# Recognizing a helical surface on a Sel1 repeat protein

A helical surface that mixes exposed hydrocarbon with polar and charged groups poses a double problem. A binder must cover the nonpolar patches while compensating the polar groups for the water it displaces. Here the surface belonged to a Sel1 repeat family protein from Planktomarina, and the binder was an antibody Fv.

Target sequence: MKQLMTLCVLALFGSSVSAQSYETAQDAFDARAWEAAAKLARAEAIKGNANSQGLLGQLYHFGQGGLPKSSELAVIWYSVSMANGNTAIEGLYNGAAFVFNEEELKGIEAKATTCLSSQYEKCD

Starting binder: VH: EVQLVESGGGLVQPGRSLRLSCTASGFTFSKYAMSWVRQAPGKGLEWVAEIYIKLLGYHTEYAESVKGRFTISRDDSKSIVYLQMNSLRTEDTALYYCTRDTYYGSPSSKNYKYAMDVWGKGTTVTVSS VL: DIQMTQSPSSVSASVGDRVTITCRASQSVRKALNWYQQKPGKAPKLLIYAASKLQSGVPSRFSGSGSGTDFTLTISSLQPEDFASYFCQQMYYTPWTFGGGTKVEME

Predicted structure:
């Protein structure tokens, strides 16, 4: 017998962002709820969602939602996102990749390939 | 051709507000990040704020010295970037430049710039009692 | 914040001189280093981006070099229009910080 007491935190008009619940990473991102966006984007990205892989790349690019600011992780997730069909973010990929030389970028792209082949388990 | 024209500067007392505008022309405004950079009389350059494109959720970043007091925004339909300056202080006295920053559209060239490649002439803000 | 230390603060030079300006970052900015020229009463103008890439329309006497923390701007043969202030800037990690500037003035 399972009695679950659900503590219902309702999103009220004027409530703080930390009290709100979002259905998707995109909704959280659009609301600038960066911590929620990072959490949702990661959960959706590891399931192969190309848009959420791009959002996760953006959050690393700017160090949002408690994520470290990392051009390397941004390039990895942008590459993964584009490989899954999200070509709209090519400009974002190029903006993050800009700081790397050819050898560094080749190594980072190899990490993106590993991310894909491991079904998003090895993306660091 | 490519132009940035700032307006809205003036003389104001400390604690008051002022809104700067920057009108852009001659390029695809919606694909560029935009910044405000200020220069106090006889001093160096200080980046103030940046706003990114719609694809990046209109992400904004601020210098610590203005965070909580200044708000950068943009209207892509009018090609205007704004700086709302609240709780102004004497140390905010400067010439305020609008800048065009990183391009985020599909490249026709491999030569990306991560730089402020277009500057307006600036608008002067003087905060004095 | 990434601090940008620029030297010298000023240099007196004559037309035809080779001028070298240095910029040091407090931590690596890789290649995300830009150089700007500013003449009195005018807005800054981009000269060099990505440490060494020449902006369109900028004369080839200007060159940039370096990576990581140490960068230089070189004017190979100073022209009358090159008497100005020069600023380095990093765009690797916000806030986008500028060097203190170098004023190149006529001897």
């Amino acid at each position: 017998m399972k009695q679950l007491m659900t503590l219902c935190v309702l999103a009220l008009f004027g409530s703080s962002v930390s009290a709100q619940s979002y259905e998707t990473a995109q909704d959280a991102f659009d609301a600038r709820a960066w911590e929620a966006a990072a959490k949702l984007a990661r959960a959706e990205a590891i399931k192969g969602n190309a848009n959420s892989q791009g959002l996760l790349g953006q959050l690393y690019h700017f160090g949002q939602g408690g994520l470290p600011k990392s051009s390397e992780l941004a390039v990895i997730w942008y590459s993964v996102s584009m490989a899954n069909g999200n070509t709209a973010i090519e400009g974002l990929y190029n903006g993050a990749a800009f700081v790397f030389n050819e050898e560094e970028l080749k190594g980072i792209e190899a990490k993106a390939t590993t991310c894909l082949s491991s079904q998003y388990e090895k993306c660091d | 051709e490519v132009q940035l024209v700032e307006s809205g500067g003036g003389l104001v007392q400390p604690g008051r507000s002022l809104r700067l505008s920057c009108t852009a022309s001659g390029f695809t405004f919606s694909k560029y990040a935009m910044s405000w950079v200020r220069q106090a009389p006889g001093k160096g350059l200080e980046w103030v704020a940046e706003i990114y494109i719609k694809l990046l959720g209109y992400h904004t970043e601020y210098a610590e010295s203005v965070k909580g007091r200044f708000t950068i925004s943009r209207d892509d339909s009018k090609s205007i970037v704004y700086l709302q300056m609240n709780s102004l202080r004497t140390e905010d006295t400067a010439l305020y430049y609008c800048t065009r920053d990183t391009y985020y559209g599909s490249p026709s060239s491999k030569n990306y710039k991560y730089a402020m490649d277009v500057w307006g002439k600036g608008t002067t803000v003087t905060v004095s009692s | 914040d990434i601090q940008m230390t620029q030297s010298p603060s000023s240099v007196s030079a004559s037309v035809g001189d080779r001028v070298t300006i240095t910029c040091r970052a407090s931590q690596s900015v890789r290649k995300a280093l830009n150089w700007y020229q500013q003449k009195p009463g005018k807005a800054p103008k981009l000269l060099i981006y990505a440490a060494s890439k020449l902006q369109s329309g900028v004369p080839s006497r200007f060159s940039g070099s370096g990576s990581g923390t140490d960068f230089t701007l070189t004017i190979s043969s100073l022209q009358p229009e090159d008497f100005a202030s020069y600023f380095c800037q990093q765009m690797y990690y916000t806030p986008w910080t500028f060097g203190g500037g170098t004023k190149v003035e006529m001897e």

All structures and outcomes described here were computed predictions, plausible but unverified by experiment. Binder residues carry the prefix H: for the heavy chain or L: for the light chain and are numbered sequentially along each; target residues have no prefix. Each step applied one or two swaps to the parent, the best design up to that point.

## The F98 and F62 patches

Step 1 made the swap L:A32→V in CDR-L1, where alanine had grazed F98 and V99. The swap was expected to lower affinity for the target, and the parent was retained. The variant could not be placed with confidence, so crowding by the branched valine was only a possible explanation.

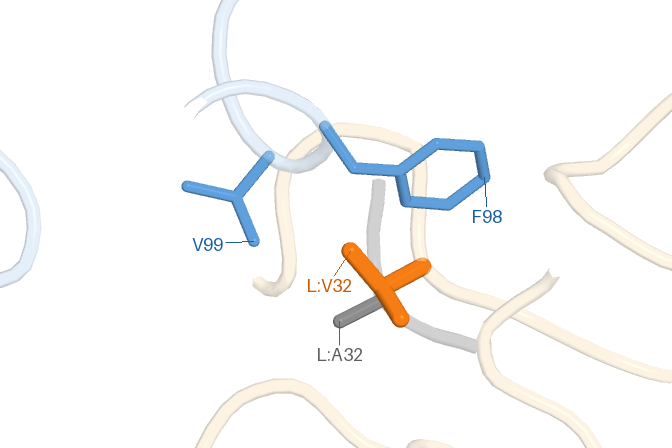
L:A32→V beside F98 and V99, with the old side chain gray, the new one orange and target residues blue. Each close-up shows one of several predicted models, with close polar atoms joined by dashes; a bond that most other predictions lack is treated as absent in the text.

Step 2 made H:L56→S in CDR-H2, replacing a leucine that lay against Q58, F62 and L92. Predicted binding went up, and the variant became the parent. Serine kept the contact with F62, and in later models its backbone hydrogen-bonded to Q58. A smaller residue may have let the loop settle more comfortably against the target.

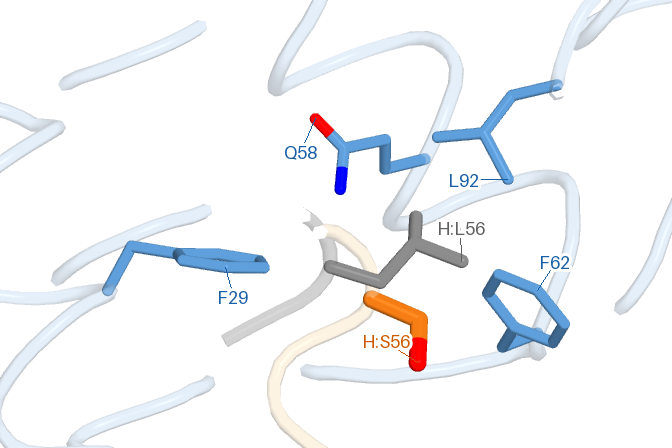
H:L56→S with target residues F29, Q58, F62 and L92.

Step 3 combined H:Y114→I + L:Y93→D. The CDR-H3 tyrosine had touched G95 and F98 and hydrogen-bonded to the G95 backbone, while the CDR-L3 tyrosine had scarcely reached K69. The pair was predicted to render the binder more potent, and both swaps were carried forward. Isoleucine preserved nonpolar contact with F98, and aspartate formed a salt bridge with K69. Gaining a charge pair was a plausible benefit, although neither swap was tested alone.

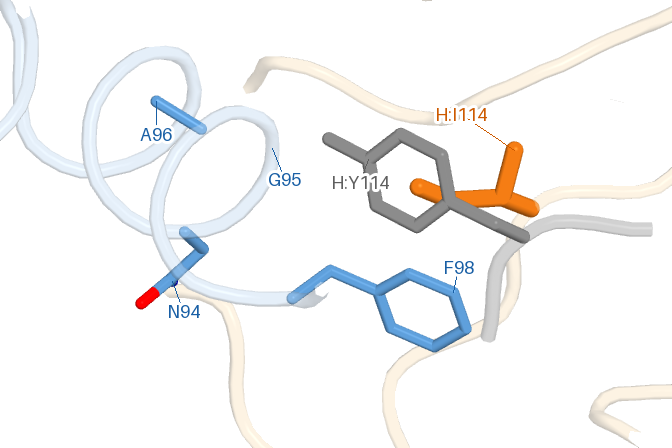
H:Y114→I with target residues N94, G95, A96 and F98.

## CDR-H3 along the helix around G91

Step 4 introduced H:Y104→K in CDR-H3, where the aromatic ring had rested on L92. Modelled with the target, the variant seemed a far weaker binder and was set aside. No reliable pose emerged. A flexible, charged lysine was probably a poor substitute for a broad ring over exposed hydrocarbon.

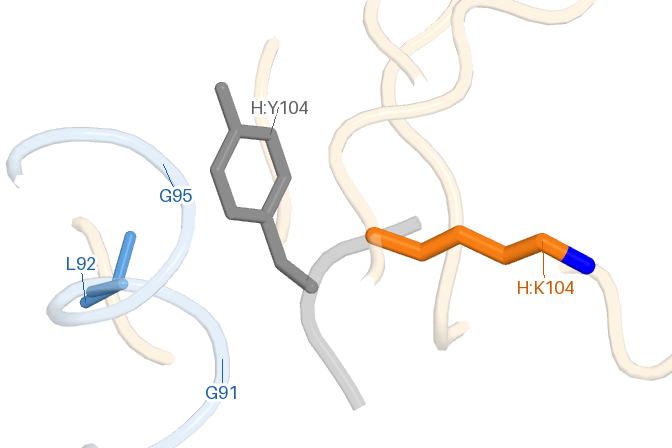
H:Y104→K near G91, L92 and G95, with the variant laid onto the parent's pose.

Step 5 paired H:S106→M + L:K31→Y. The CDR-H3 serine had hydrogen-bonded to E90, and the CDR-L1 lysine had leaned on F98. Together the swaps were expected to reduce affinity, so neither was kept. Methionine touched T87 but lacked the bond to E90, and tyrosine only brushed F98. Either the lost polar contact or the looser packing could have been responsible.

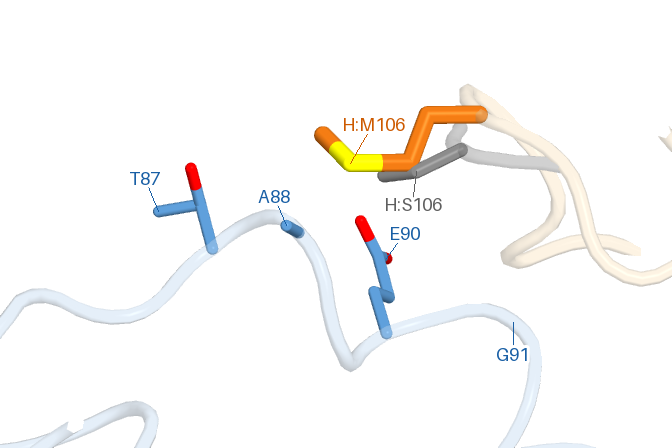
H:S106→M with target residues T87, A88, E90 and G91.

Step 6 made H:G105→T at a CDR-H3 glycine that had lightly touched G91. Computed binding fell far below that of the parent, which stayed in place. Threonine found no stable partner, and a new salt bridge between H:K110 and E102 evidently did not compensate. The loop may have needed glycine's small size or backbone freedom, since the slight original contact hardly explained so large a loss.

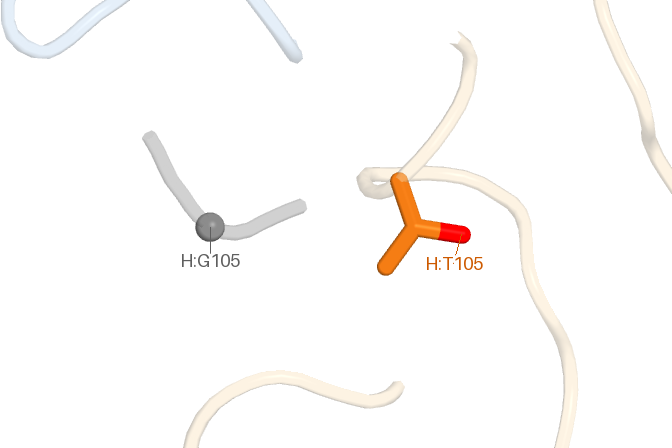
H:G105→T, with the parent laid onto the new pose and no target residue near enough to be drawn.

## The heavy-chain loops from F29 to F98

Step 7 combined H:L55→A + H:I114→A. The CDR-H2 leucine had covered I89 and L92 while its backbone hydrogen-bonded to Q58, and the CDR-H3 isoleucine had met F98. The swaps were predicted to leave the binder far less potent and were dropped. The binding geometry was uncertain. Trimming both side chains probably removed useful nonpolar packing, but their shares of the loss could not be separated.

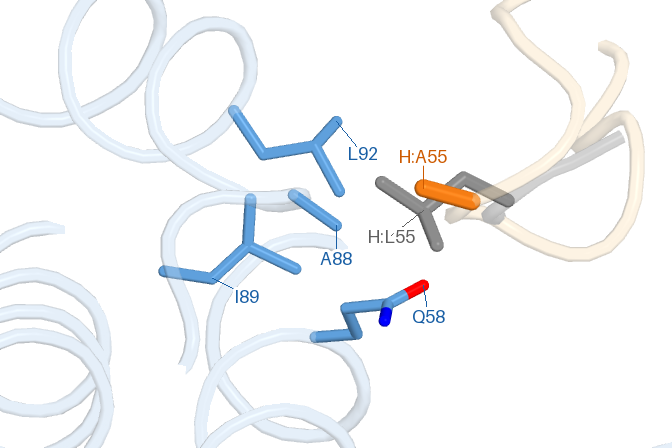
H:L55→A with target residues Q58, A88, I89 and L92.

Step 8 made H:S106→Y alone, replacing the CDR-H3 serine that bonded to E90. The modelled variant appeared to be a much weaker binder and was not retained. It gave no trustworthy pose. Tyrosine also carries a hydroxyl, but its ring presumably held that group too far out and demanded too much room beside the helix.

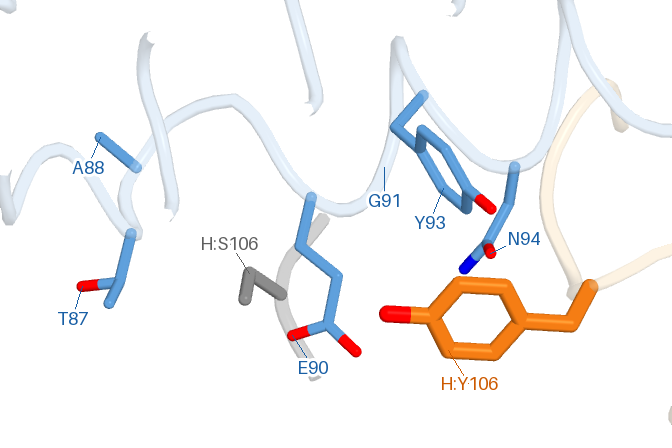
H:S106→Y near T87, A88, E90 and N94, with the variant laid onto the parent's pose.

Step 9 joined H:S56→G + H:G57→N in CDR-H2, where the old residues had made backbone hydrogen bonds to Q58 and R32, respectively. Affinity was expected to remain about the same, and the parent stood. Asparagine kept the R32 bond, lay against F29 and hydrogen-bonded to its backbone. The new glycine only skimmed F29, Q58 and F62, and L:R30 lost a hydrogen bond to the V99 backbone. Gains and losses may have cancelled.

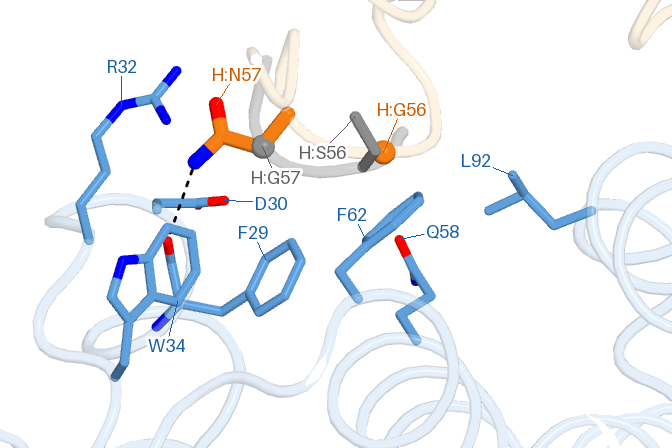
H:S56→G + H:G57→N with target residues including F29, R32, Q58 and F62.

Step 10 made H:S56→F + H:I114→M, replacing the CDR-H2 serine whose backbone bonded to Q58 and the CDR-H3 isoleucine on F98. Predicted binding went down relative to the parent, and the pair was discarded. Phenylalanine contacted the target's Q58, H61, F62 and L92, and methionine still reached F98, but H:L55 lost its contact with I89. The large ring may have displaced its neighbour, although a cost from methionine could not be excluded.

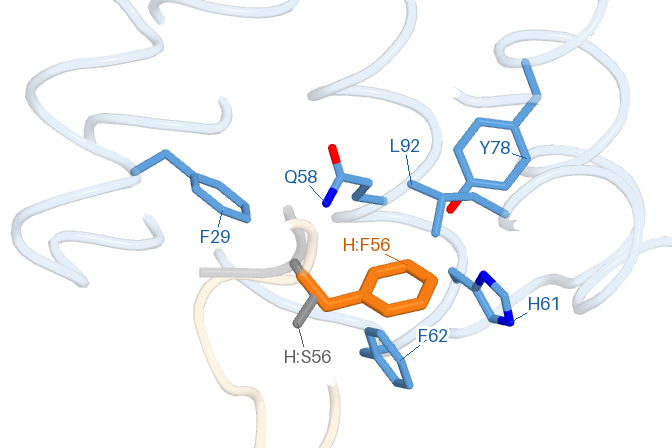
H:S56→F with target residues including Q58, H61, F62 and L92.

Step 11 introduced H:L55→N at the CDR-H2 leucine that covered I89 and L92. The swap was predicted to make the binder less potent and was not kept. Asparagine preserved the backbone bond to Q58 and added a hydrogen bond to the A88 backbone, while H:Y104 gained contact with G91. These additions apparently did not repay the lost packing against two aliphatic side chains.

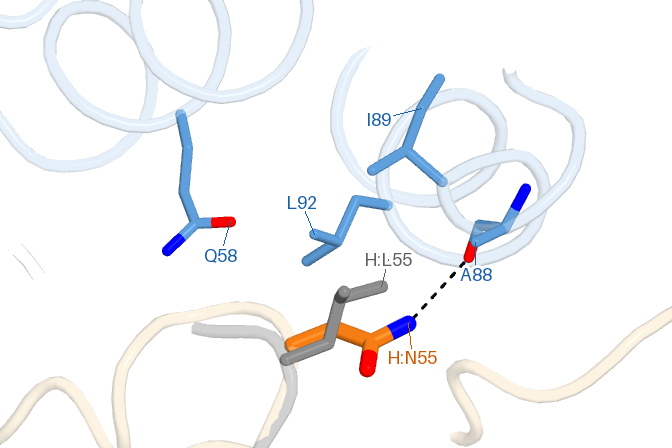
H:L55→N with target residues Q58, A88, I89 and L92.

## Contacts around N94, K69, F62 and R32

Step 12 combined H:Y112→R + L:D93→T. The CDR-H3 tyrosine had lain across N94 and G95, hydrogen-bonding to the G95 backbone, and the CDR-L3 aspartate had paired with K69. In the modelled complex the variant seemed a weaker binder, so the parent remained. Arginine hydrogen-bonded to N94 and touched both N94 and F98, but threonine hardly reached K69. L:R30 gained contact with F100 and lost its bond to the V99 backbone. Losing the salt bridge, the ring's fit over G95, or both probably accounted for the decline.

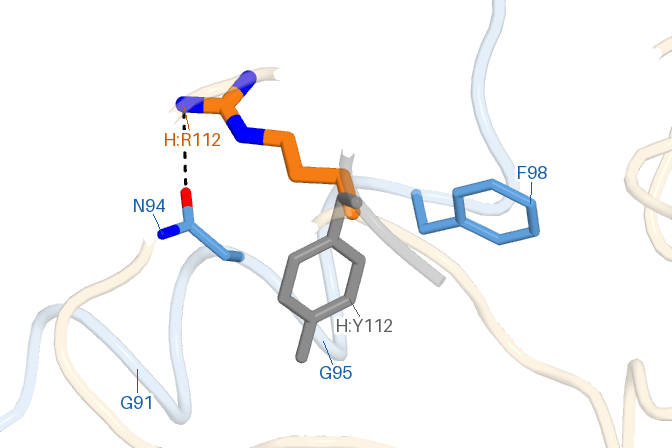
H:Y112→R with target residues G91, N94, G95 and F98.

Step 13 paired H:Y52→F + H:S106→K. The CDR-H2 tyrosine had rested against F62, and the CDR-H3 serine had bonded to E90. The swaps were expected to lower affinity sharply and were rejected. No dependable pose showed whether lysine could pair with E90. Excess bulk at H:106 would agree with the other variants there, but the missing hydroxyl at H:52 might also have mattered.

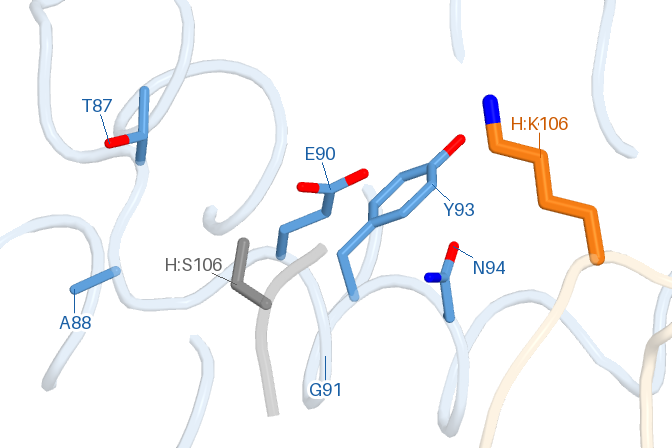
H:S106→K near T87, A88, E90 and N94, with the variant laid onto the parent's pose.

Step 14 made H:G57→A in CDR-H2, where the glycine backbone had hydrogen-bonded to R32. Predicted binding rose far above that of the parent, and the swap was adopted. Alanine kept the bond and added packing against F29. Elsewhere, H:S56 gained a hydrogen bond to Q58, H:Y104 met G91 and H:S108 met E90, although H:E61 lost a salt bridge with K69. The methyl group may have filled a small gap while steadying the loop. Asparagine had also reached F29 without net benefit, but with a more flexible glycine beside it.

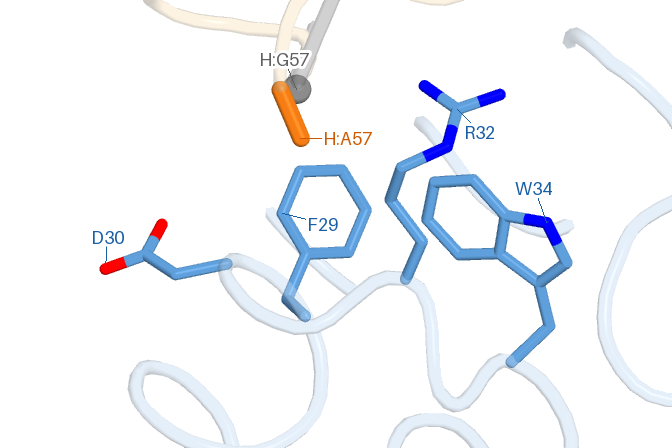
H:G57→A with target residues F29, D30, R32 and W34.

## The interface as a whole

The best design carried H:L56→S + H:G57→A + H:Y114→I + L:Y93→D. It had a confidently modelled interface and ranked far above the start in predicted binding.

Final binder: VH: EVQLVESGGGLVQPGRSLRLSCTASGFTFSKYAMSWVRQAPGKGLEWVAEIYIKLSAYHTEYAESVKGRFTISRDDSKSIVYLQMNSLRTEDTALYYCTRDTYYGSPSSKNYKIAMDVWGKGTTVTVSS VL: DIQMTQSPSSVSASVGDRVTITCRASQSVRKALNWYQQKPGKAPKLLIYAASKLQSGVPSRFSGSGSGTDFTLTISSLQPEDFASYFCQQMYDTPWTFGGGTKVEME

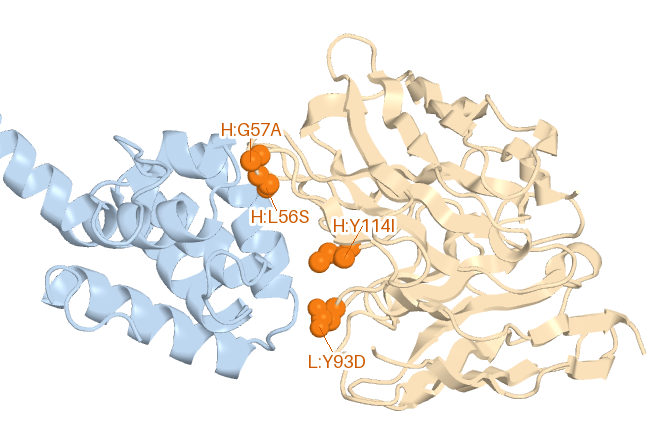
The whole final complex, with the target pale blue, the binder pale orange and side chains that differ from the start as orange spheres.

The predictions favored nonpolar cover for the target's hydrophobic patches: leucine at H:55 over I89 and L92, tyrosine at H:104 over G91 and L92, and isoleucine at H:114 against F98. Tyrosine at H:112 lay along the helix, and aspartate at L:93 answered the charge of K69, although the evidence at H:112, H:114 and L:93 came only from paired swaps. H:Y52 and H:H59 against F62, L:K31 against F98, L:Y92 against V99 and the salt bridge from L:R30 to E104 also supported the modelled interface, without being tested singly.

Between these anchors, the predictions favored small residues: serine at H:56 and H:106, alanine at H:57 and L:32, and glycine at H:105. They argued against adding bulk at these positions, and against putting polar or charged side chains in place of the leucine and tyrosine that covered L92.